# Designing a nanobody against a halobacterial Hsp20 protein

The target is an Hsp20/alpha crystallin family protein from Halobacteria, or possibly one domain of it.

Target sequence: MSANGSAEPASFPFPTQVVYEASAERLRAAVDVAPAAMDDVTVEVGSRRLRFAVDRAGTDGHLGDETTTTDDQTLERTVTPLPPGLEFGADRHAFYNNGVLTVSLETES

Starting nanobody (VHH): EVQLVESGGGLVQPGGSLTLSCAASGFPFSLLDIAWYRQAPGKKRELVAFIISDGSTAYMDSVKGRFTISRDNAKNSVYLQMNSLRAEDTAVYYCAAWDPDSDSDSWGQGTLVTVSS

The two are predicted to dock like this:
Amino acid sequence: MSANGSAEPASFPFPTQVVYEASAERLRAAVDVAPAAMDDVTVEVGSRRLRFAVDRAGTDGHLGDETTTTDDQTLERTVTPLPPGLEFGADRHAFYNNGVLTVSLETES
Amino acid sequence: EVQLVESGGGLVQPGGSLTLSCAASGFPFSLLDIAWYRQAPGKKRELVAFIISDGSTAYMDSVKGRFTISRDNAKNSVYLQMNSLRAEDTAVYYCAAWDPDSDSDSWGQGTLVTVSS
């Protein structure tokens, strides 16, 4: 199920789609992080939170333009994409191909 | 603290319709995501549908095309319109919301829907 569509906040300029597939009991997410390389992308999975982080080259600065990121710092977004009553389970997969990060996460009630 | 109260359950014939309501309080309603669950006797509680704060919705496959979830922020309420009801829809229906302040789920008391001729 697509809850977010392609909308993204100004501080995280990467198109993001999050879909909960109820019949499979899985959450799937896709983030277009181009032109970031795999080594610059982090996915953190909590009990019901999903955090994406993308490092930019020269990340020693603290401030940048009017977005919440600097030109040379980590751009991040945390989502709570699960319906109330669900948590992420143990079966967790991530896949990176040509600037697209795909995540597939088991859910349990 | 988020508090939820379901209403609208009852007895209905197969093919009939029923509207469930979930009234929420104790947190800014426009920021809440609300889900409907159901639990039939002897069965695991299962997700039916949910609506997030931006109005986006999702449904389990068995209810798609028959059930519609909606929200009315002016009434602090979420609704589940159930059409083309079947015997297998018989269950206690619960609404749930995640309370960000306590980082825990809040559940209503449930409302019984019985589909029987």

The site on the target comprises a strand segment (V18 to Y20), the helical residues A22 and S23, and loops containing R48, R49 and T80 to L86. Numbering is sequential along each chain and follows no antibody scheme. Residues belong to the nanobody unless identified as the target's.

However plausible they seem, all structures and binding effects here are computed, not measured. Each mutant is compared with the parent, meaning the best design up to that point.

## CDR1, CDR2 and CDR3

The first mutant combines A to Y at position 35 in CDR1 with S to E at position 56 and Y to F at position 59 in CDR2. The starting nanobody cannot be placed reliably on the target, so the old residues have no assignable contacts. Predicted affinity falls. The mutant's placement is also uncertain, leaving no structural explanation.

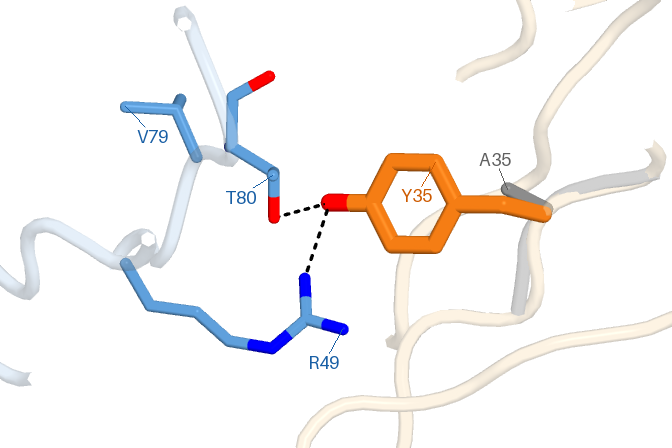
A to Y at position 35, with the parent laid onto the mutant's pose, the old side chain in gray, the new one in orange and target R49, V79 and T80 in blue. Only one of the repeated predictions is pictured each time, with dashes for its possible hydrogen bonds; the text follows the consensus of the predictions, so the two can differ.

Next, A to L at position 35 accompanies D to Q at position 103 in CDR3, again with no known contacts to start from. The pair is expected to hurt. It adds bulk and removes a negative charge, but without a dependable pose neither effect can be traced.

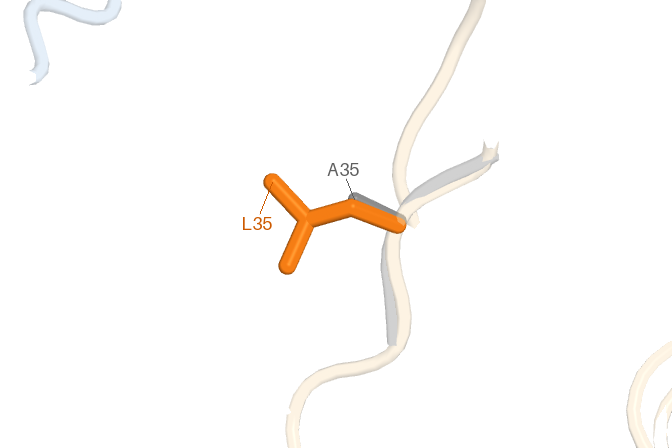
A to L at position 35, with the parent laid onto the mutant's pose.

I to L at position 52 in CDR2 and D to E at position 105 in CDR3 preserve the chemistry of both residues while altering their shape. This mutant underperforms in silico, and its binding mode remains unresolved.

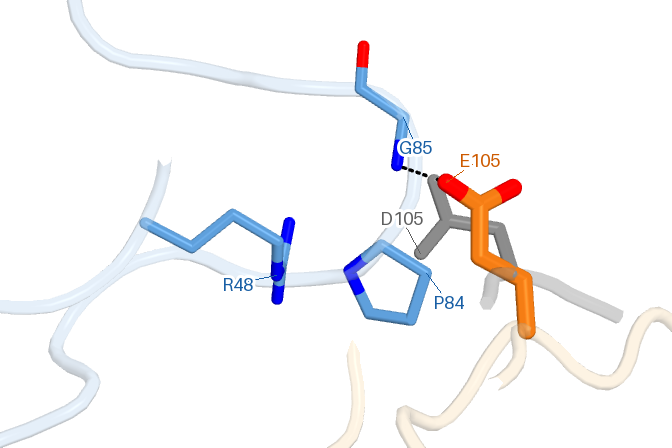
D to E at position 105, shown with target R48, P84 and G85.

Another mutant removes aromatic rings from CDR2, through F to L at position 50 and Y to I at position 59, and adds one to CDR3 through D to Y at position 105. The result is a predicted loss, with no trustworthy contacts to interpret.

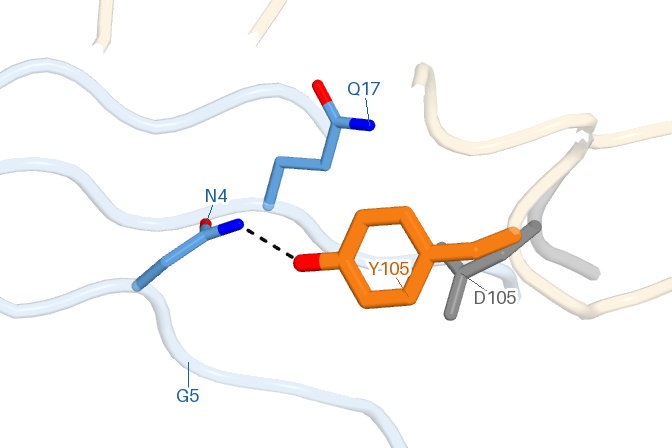
D to Y at position 105 near target N4, G5 and Q17, with the parent laid onto the mutant's pose.

D to F at position 33 in CDR1, A to V at position 97 in CDR3 and D to Y at position 105 make the loops less acidic and more hydrophobic. Predicted affinity falls and no clear pose emerges, so the starting design remains the parent.

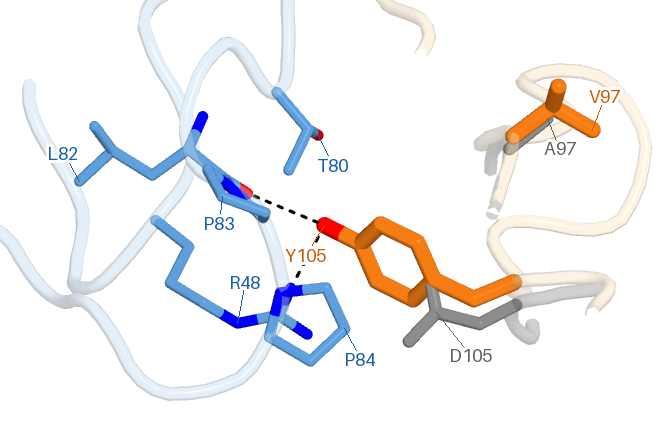
D to Y at position 105 and A to V at position 97 near target R48, T80 and L82 to P84, with the parent laid onto the mutant's pose.

## CDR3 and the target's loops

W to Y at position 98 replaces a large CDR3 aromatic, whose contacts are unknown, with a smaller and more polar one. This brings a predicted gain, and the mutant becomes the parent. The complex now has a credible pose, with Y98 lying against target R48. An aromatic ring suits arginine's flat, charged end, and tyrosine may fit this space more easily than tryptophan.

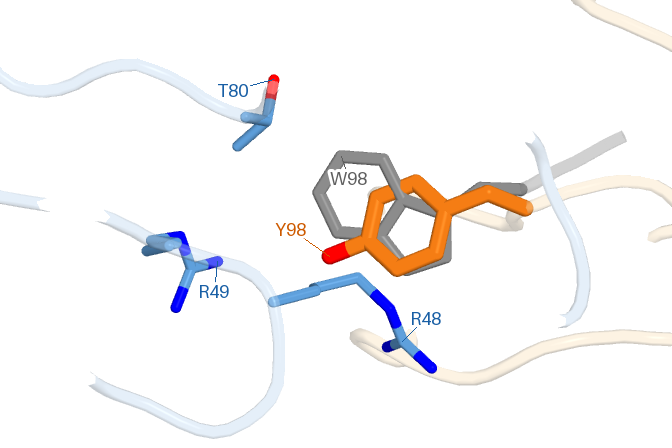
W to Y at position 98, shown with target R48, R49 and T80.

D to F at position 105 replaces an aspartate that forms a salt bridge with target R48 and rests against target G85, hydrogen bonding to its backbone. Predicted affinity falls sharply. The mutant has no reliable pose, probably because phenylalanine can supply neither the charge nor the hydrogen bond.

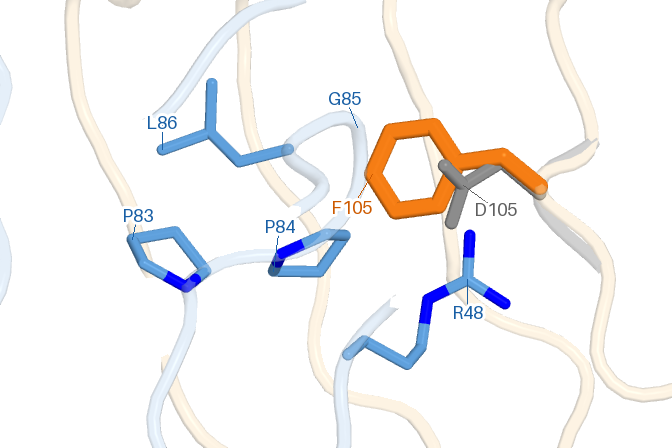
D to F at position 105, laid onto the parent's pose beside target R48 and P83 to L86.

Y to Q at position 98 exchanges the ring that meets target R48 for a flexible amide. The substitution is expected to hurt. Placement becomes uncertain again, suggesting that the ring helps to position CDR3 in this parent.

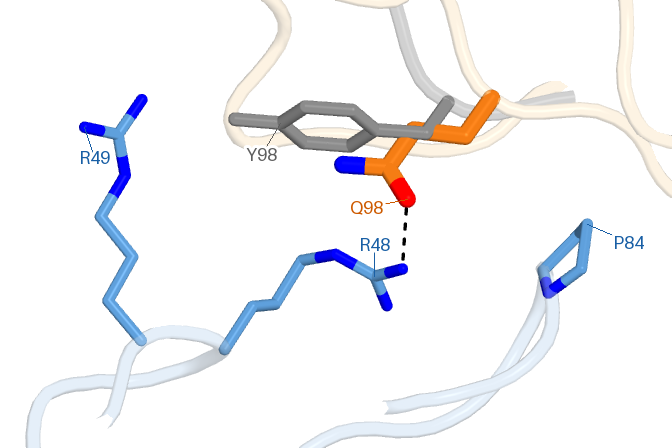
Y to Q at position 98, shown with target R48, R49 and P84.

## CDR1 and CDR3 around target P84

D to E at position 33 lengthens an acidic side chain that sits against target P84. The mutant underperforms in silico. E33 touches the same proline, so the contacts do not explain the difference.

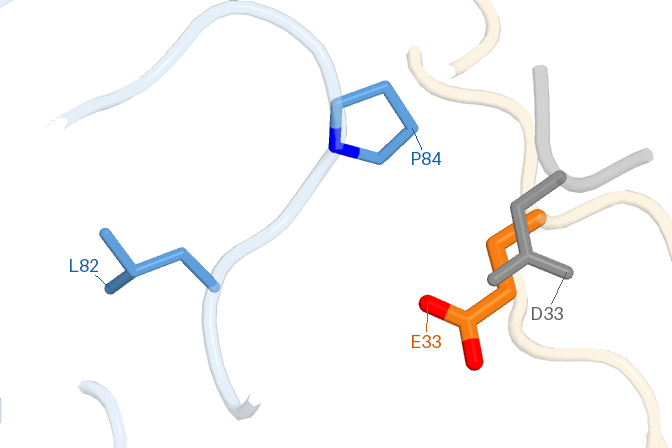
D to E at position 33, shown with target L82 and P84.

A to M at position 96 enlarges a CDR3 residue touching target P84, while D to K at position 103 reverses a charge paired with target R49. The predicted loss is large, and the pose is no longer defined. Lysine may be repelled by the arginine and methionine may crowd the proline, but their effects cannot be separated.

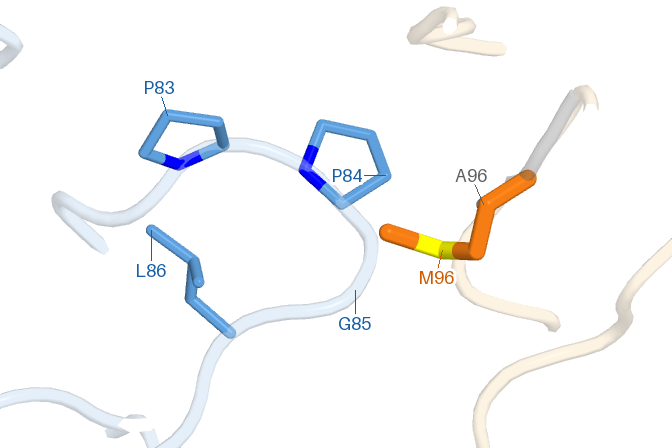
A to M at position 96, laid onto the parent's pose beside target P83 to L86.

D to T at position 54, Y to L at position 98 and S to K at position 104 come together. Of the old residues, only Y98 has a steady partner, target R48. Predicted affinity falls, and the mutant cannot be placed with confidence. Losing the ring or making the loops more positive opposite the target's arginines could be responsible.

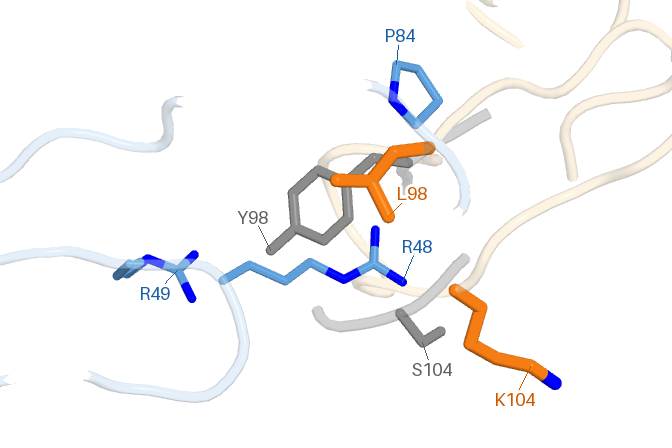
Y to L at position 98 and S to K at position 104, shown with target R48, R49 and P84.

The next mutant combines D to N at position 33, A to R at position 96 and Y to G at position 98. In the parent, D33 and A96 touch target P84, and Y98 meets target R48. The mutant outperforms in silico, and all three substitutions carry forward.

The pose shifts. N33 hydrogen bonds to the backbone of target T80 and L82, R96 rests on target P84, and G98 only grazes that proline. I52 gains contact with target P81 and L82, and A58 with target Y20. Meanwhile, Y37 leaves target P84, and D105 loses its salt bridge and backbone hydrogen bond. Unlike aspartate, asparagine can donate hydrogen bonds to backbone carbonyls, which may favor this arrangement, though no mutant isolates its effect.

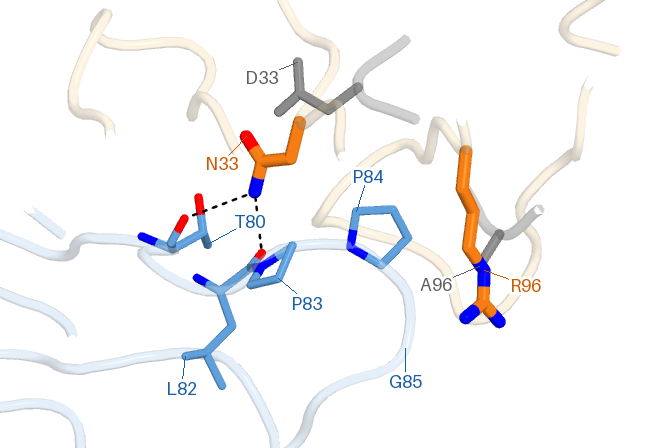
D to N at position 33 and A to R at position 96, shown with target T80 and L82 to G85.

I to M at position 34 and G to Y at position 98 alter residues that only brush target P84. The pair is expected to hurt badly, and no dependable pose remains. Tyrosine suited position 98 earlier, so one possibility is that the shifted interface, with bulky R96, has no room for it. M34 may also contribute.

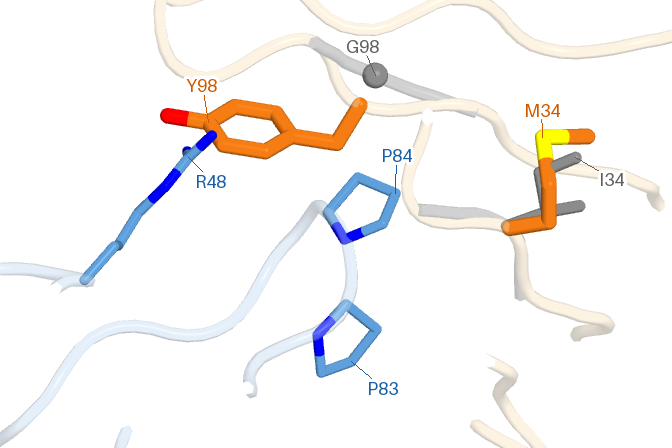
G to Y at position 98 and I to M at position 34, laid onto the parent's pose beside target R48, P83 and P84.

## CDR2 and the base of CDR3

I to L at position 52 moves the branch point of a side chain nestled against target P81 and L82. The outcome is a predicted loss. L52 keeps contact with target P81 but loses target L82, suggesting that shape matters here as well as hydrophobicity.

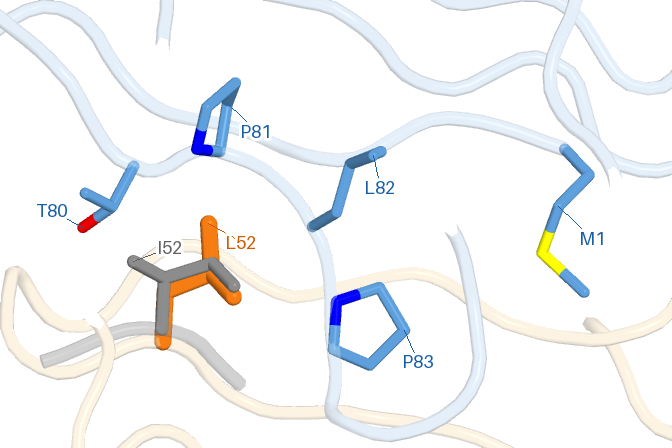
I to L at position 52, shown with target M1 and T80 to P83.

I to L at position 52 is then paired with R to A at position 96, changing both the residue against target P81 and L82 and one against target P84. This mutant also underperforms in silico. L52 only skims target P81 to P83, while A96 still meets target P84. A35 and Y37 gain contact with that proline and D105 regains its salt bridge, but A58 leaves target Y20 and the S102 backbone loses a hydrogen bond to target R48. The looser CDR2 fit may outweigh what is recovered.

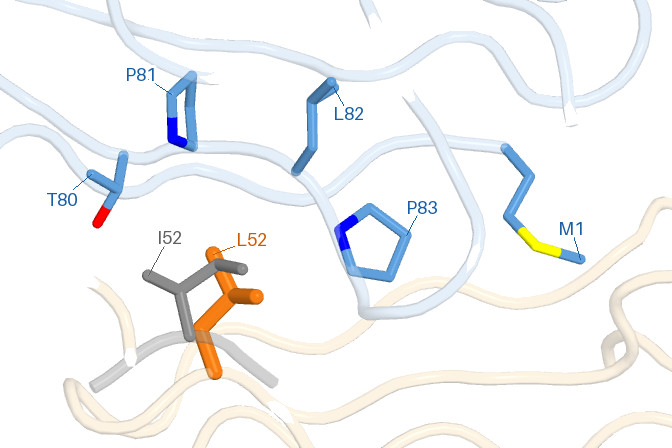
I to L at position 52 in the double mutant, shown with target M1 and T80 to P83.

S to M at position 56 comes with R to S at position 96 and G to A at position 98. S56 has no consistent partner, whereas R96 lies against target P84 and G98 just reaches it. Predicted affinity rises, making this mutant the parent.

M56 extends onto target V18 and V19. S96 and A98 both contact target P84, joined by A35 and Y37. D105 again pairs with target R48, although the S102 backbone bond to that arginine is lost. Methionine plausibly adds useful hydrophobic contact on the strand, while a small residue at position 96 may let the proline settle in. The individual contributions remain unknown.

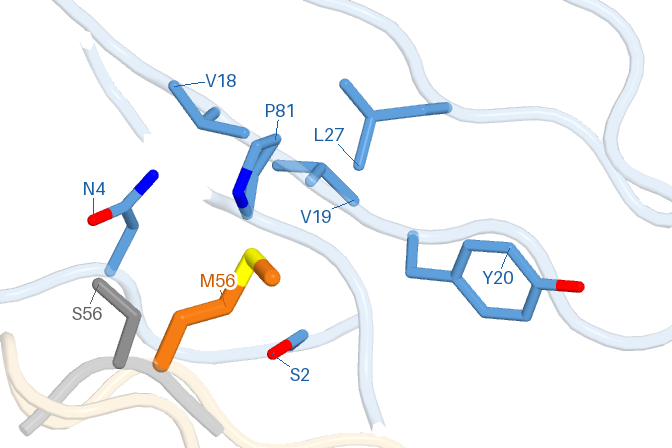
S to M at position 56, with target residues including V18, V19, Y20 and P81.

## The surface facing target R48

I to M at position 34 and A to Y at position 98 change residues beside target P84, which I34 brushes and A98 contacts more fully. The pair is expected to help, and both substitutions are kept. Y98 spans target R48 and P84, while M34 stays marginal, making tyrosine the likelier contributor, though it is not tested alone here.

The earlier mutant carrying M34 and Y98, a large predicted loss, differs from this one only in having S56 and R96. The pair's value therefore depends on its surroundings, perhaps because S96 leaves room for the ring.

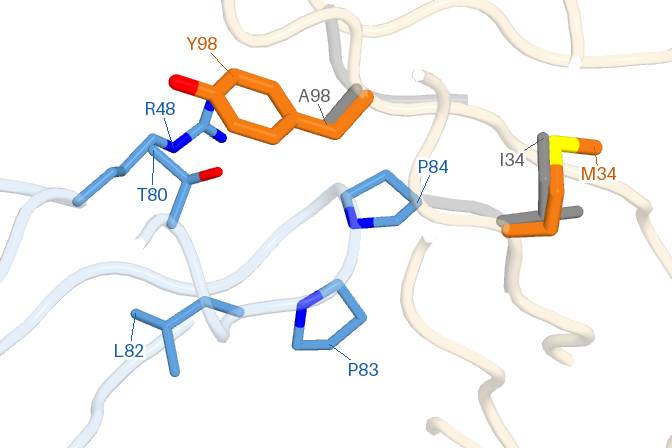
A to Y at position 98 and I to M at position 34, shown with target R48, T80 and L82 to P84.

D to N at position 103 and D to P at position 105 replace aspartates that both form salt bridges with target R48. D105 also touches target P84 and hydrogen bonds to the backbone of target G85. Predicted affinity falls steeply, and the binding mode becomes unclear. Lost charge pairing is a likely cause, and proline may also distort CDR3.

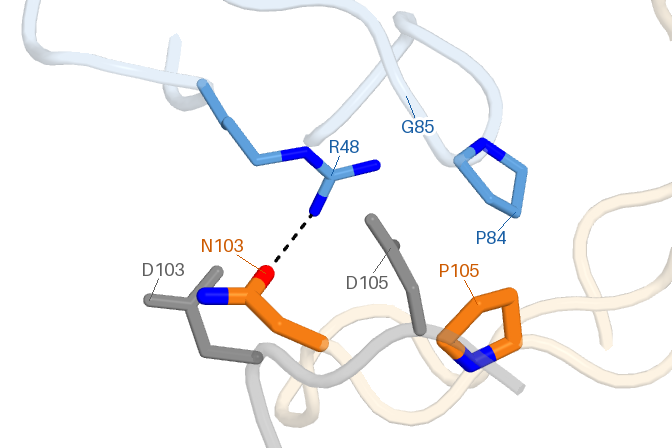
D to P at position 105 and D to N at position 103, shown with target R48, P84 and G85.

F to L at position 50 removes a ring resting on target Y20 and P83, and Y to R at position 98 removes the one on target R48 and P84. This gives a predicted loss, so the parent is retained. Both new residues keep those partners, and R98 adds hydrogen bonds to the backbone of target P83 and L86. I52 also reaches target P83, and the S102 and D103 backbones bond to target R48. However, R98 puts a positive charge close to that arginine. Repulsion, possibly with a poorer fit from the smaller L50, may outweigh the added contacts.

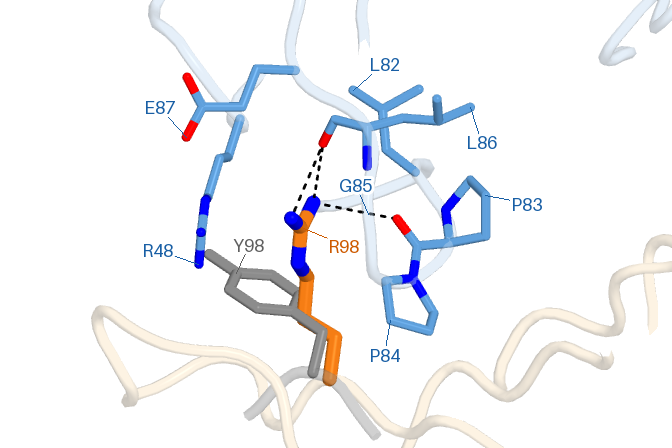
Y to R at position 98, shown with target R48 and L82 to E87.

## The whole interface

The best design carries D to N at position 33, I to M at position 34, S to M at position 56, A to S at position 96 and W to Y at position 98. It far outperforms the starting nanobody in silico, and its interface is predicted with confidence.

Final sequence: EVQLVESGGGLVQPGGSLTLSCAASGFPFSLLNMAWYRQAPGKKRELVAFIISDGMTAYMDSVKGRFTISRDNAKNSVYLQMNSLRAEDTAVYYCSAYDPDSDSDSWGQGTLVTVSS

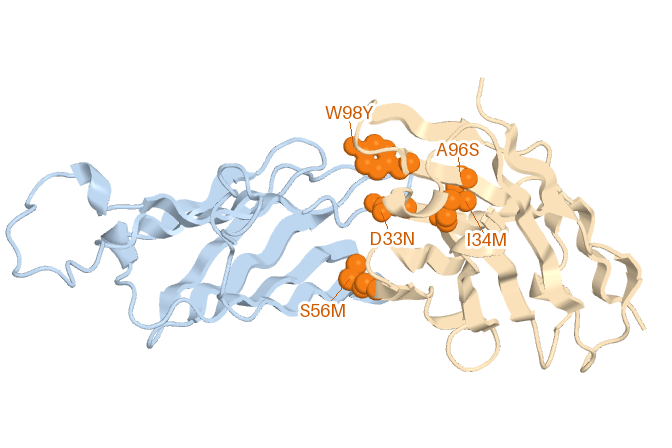
The final complex, with the target in pale blue, the nanobody in pale orange and side chains that differ from the start as orange spheres.

The predictions favor a binder that cups target P84 with small side chains at positions 35 and 96 and tyrosines at 98 and framework position 37, the latter also hydrogen bonding to the proline's backbone. They favor aspartates at 103 and 105 opposite target R48, with Y98 alongside, and an amide at 33 to engage the backbone of target T80 and L82. P100 adds contact with target T80 and a backbone hydrogen bond to target R49.

The rest of the favored surface is hydrophobic: L47 and F50 on target P83, a beta-branched I52 on target P81 and L82, F50 and A58 on target Y20, and a long M56 reaching target V18 and V19.

The predictions argue against removing the aspartates at 103 and 105, adding positive charge near target R48 and R49, or using leucine at position 52. They also suggest avoiding large side chains at 96 and 98 together, so these positions are best chosen as a pair.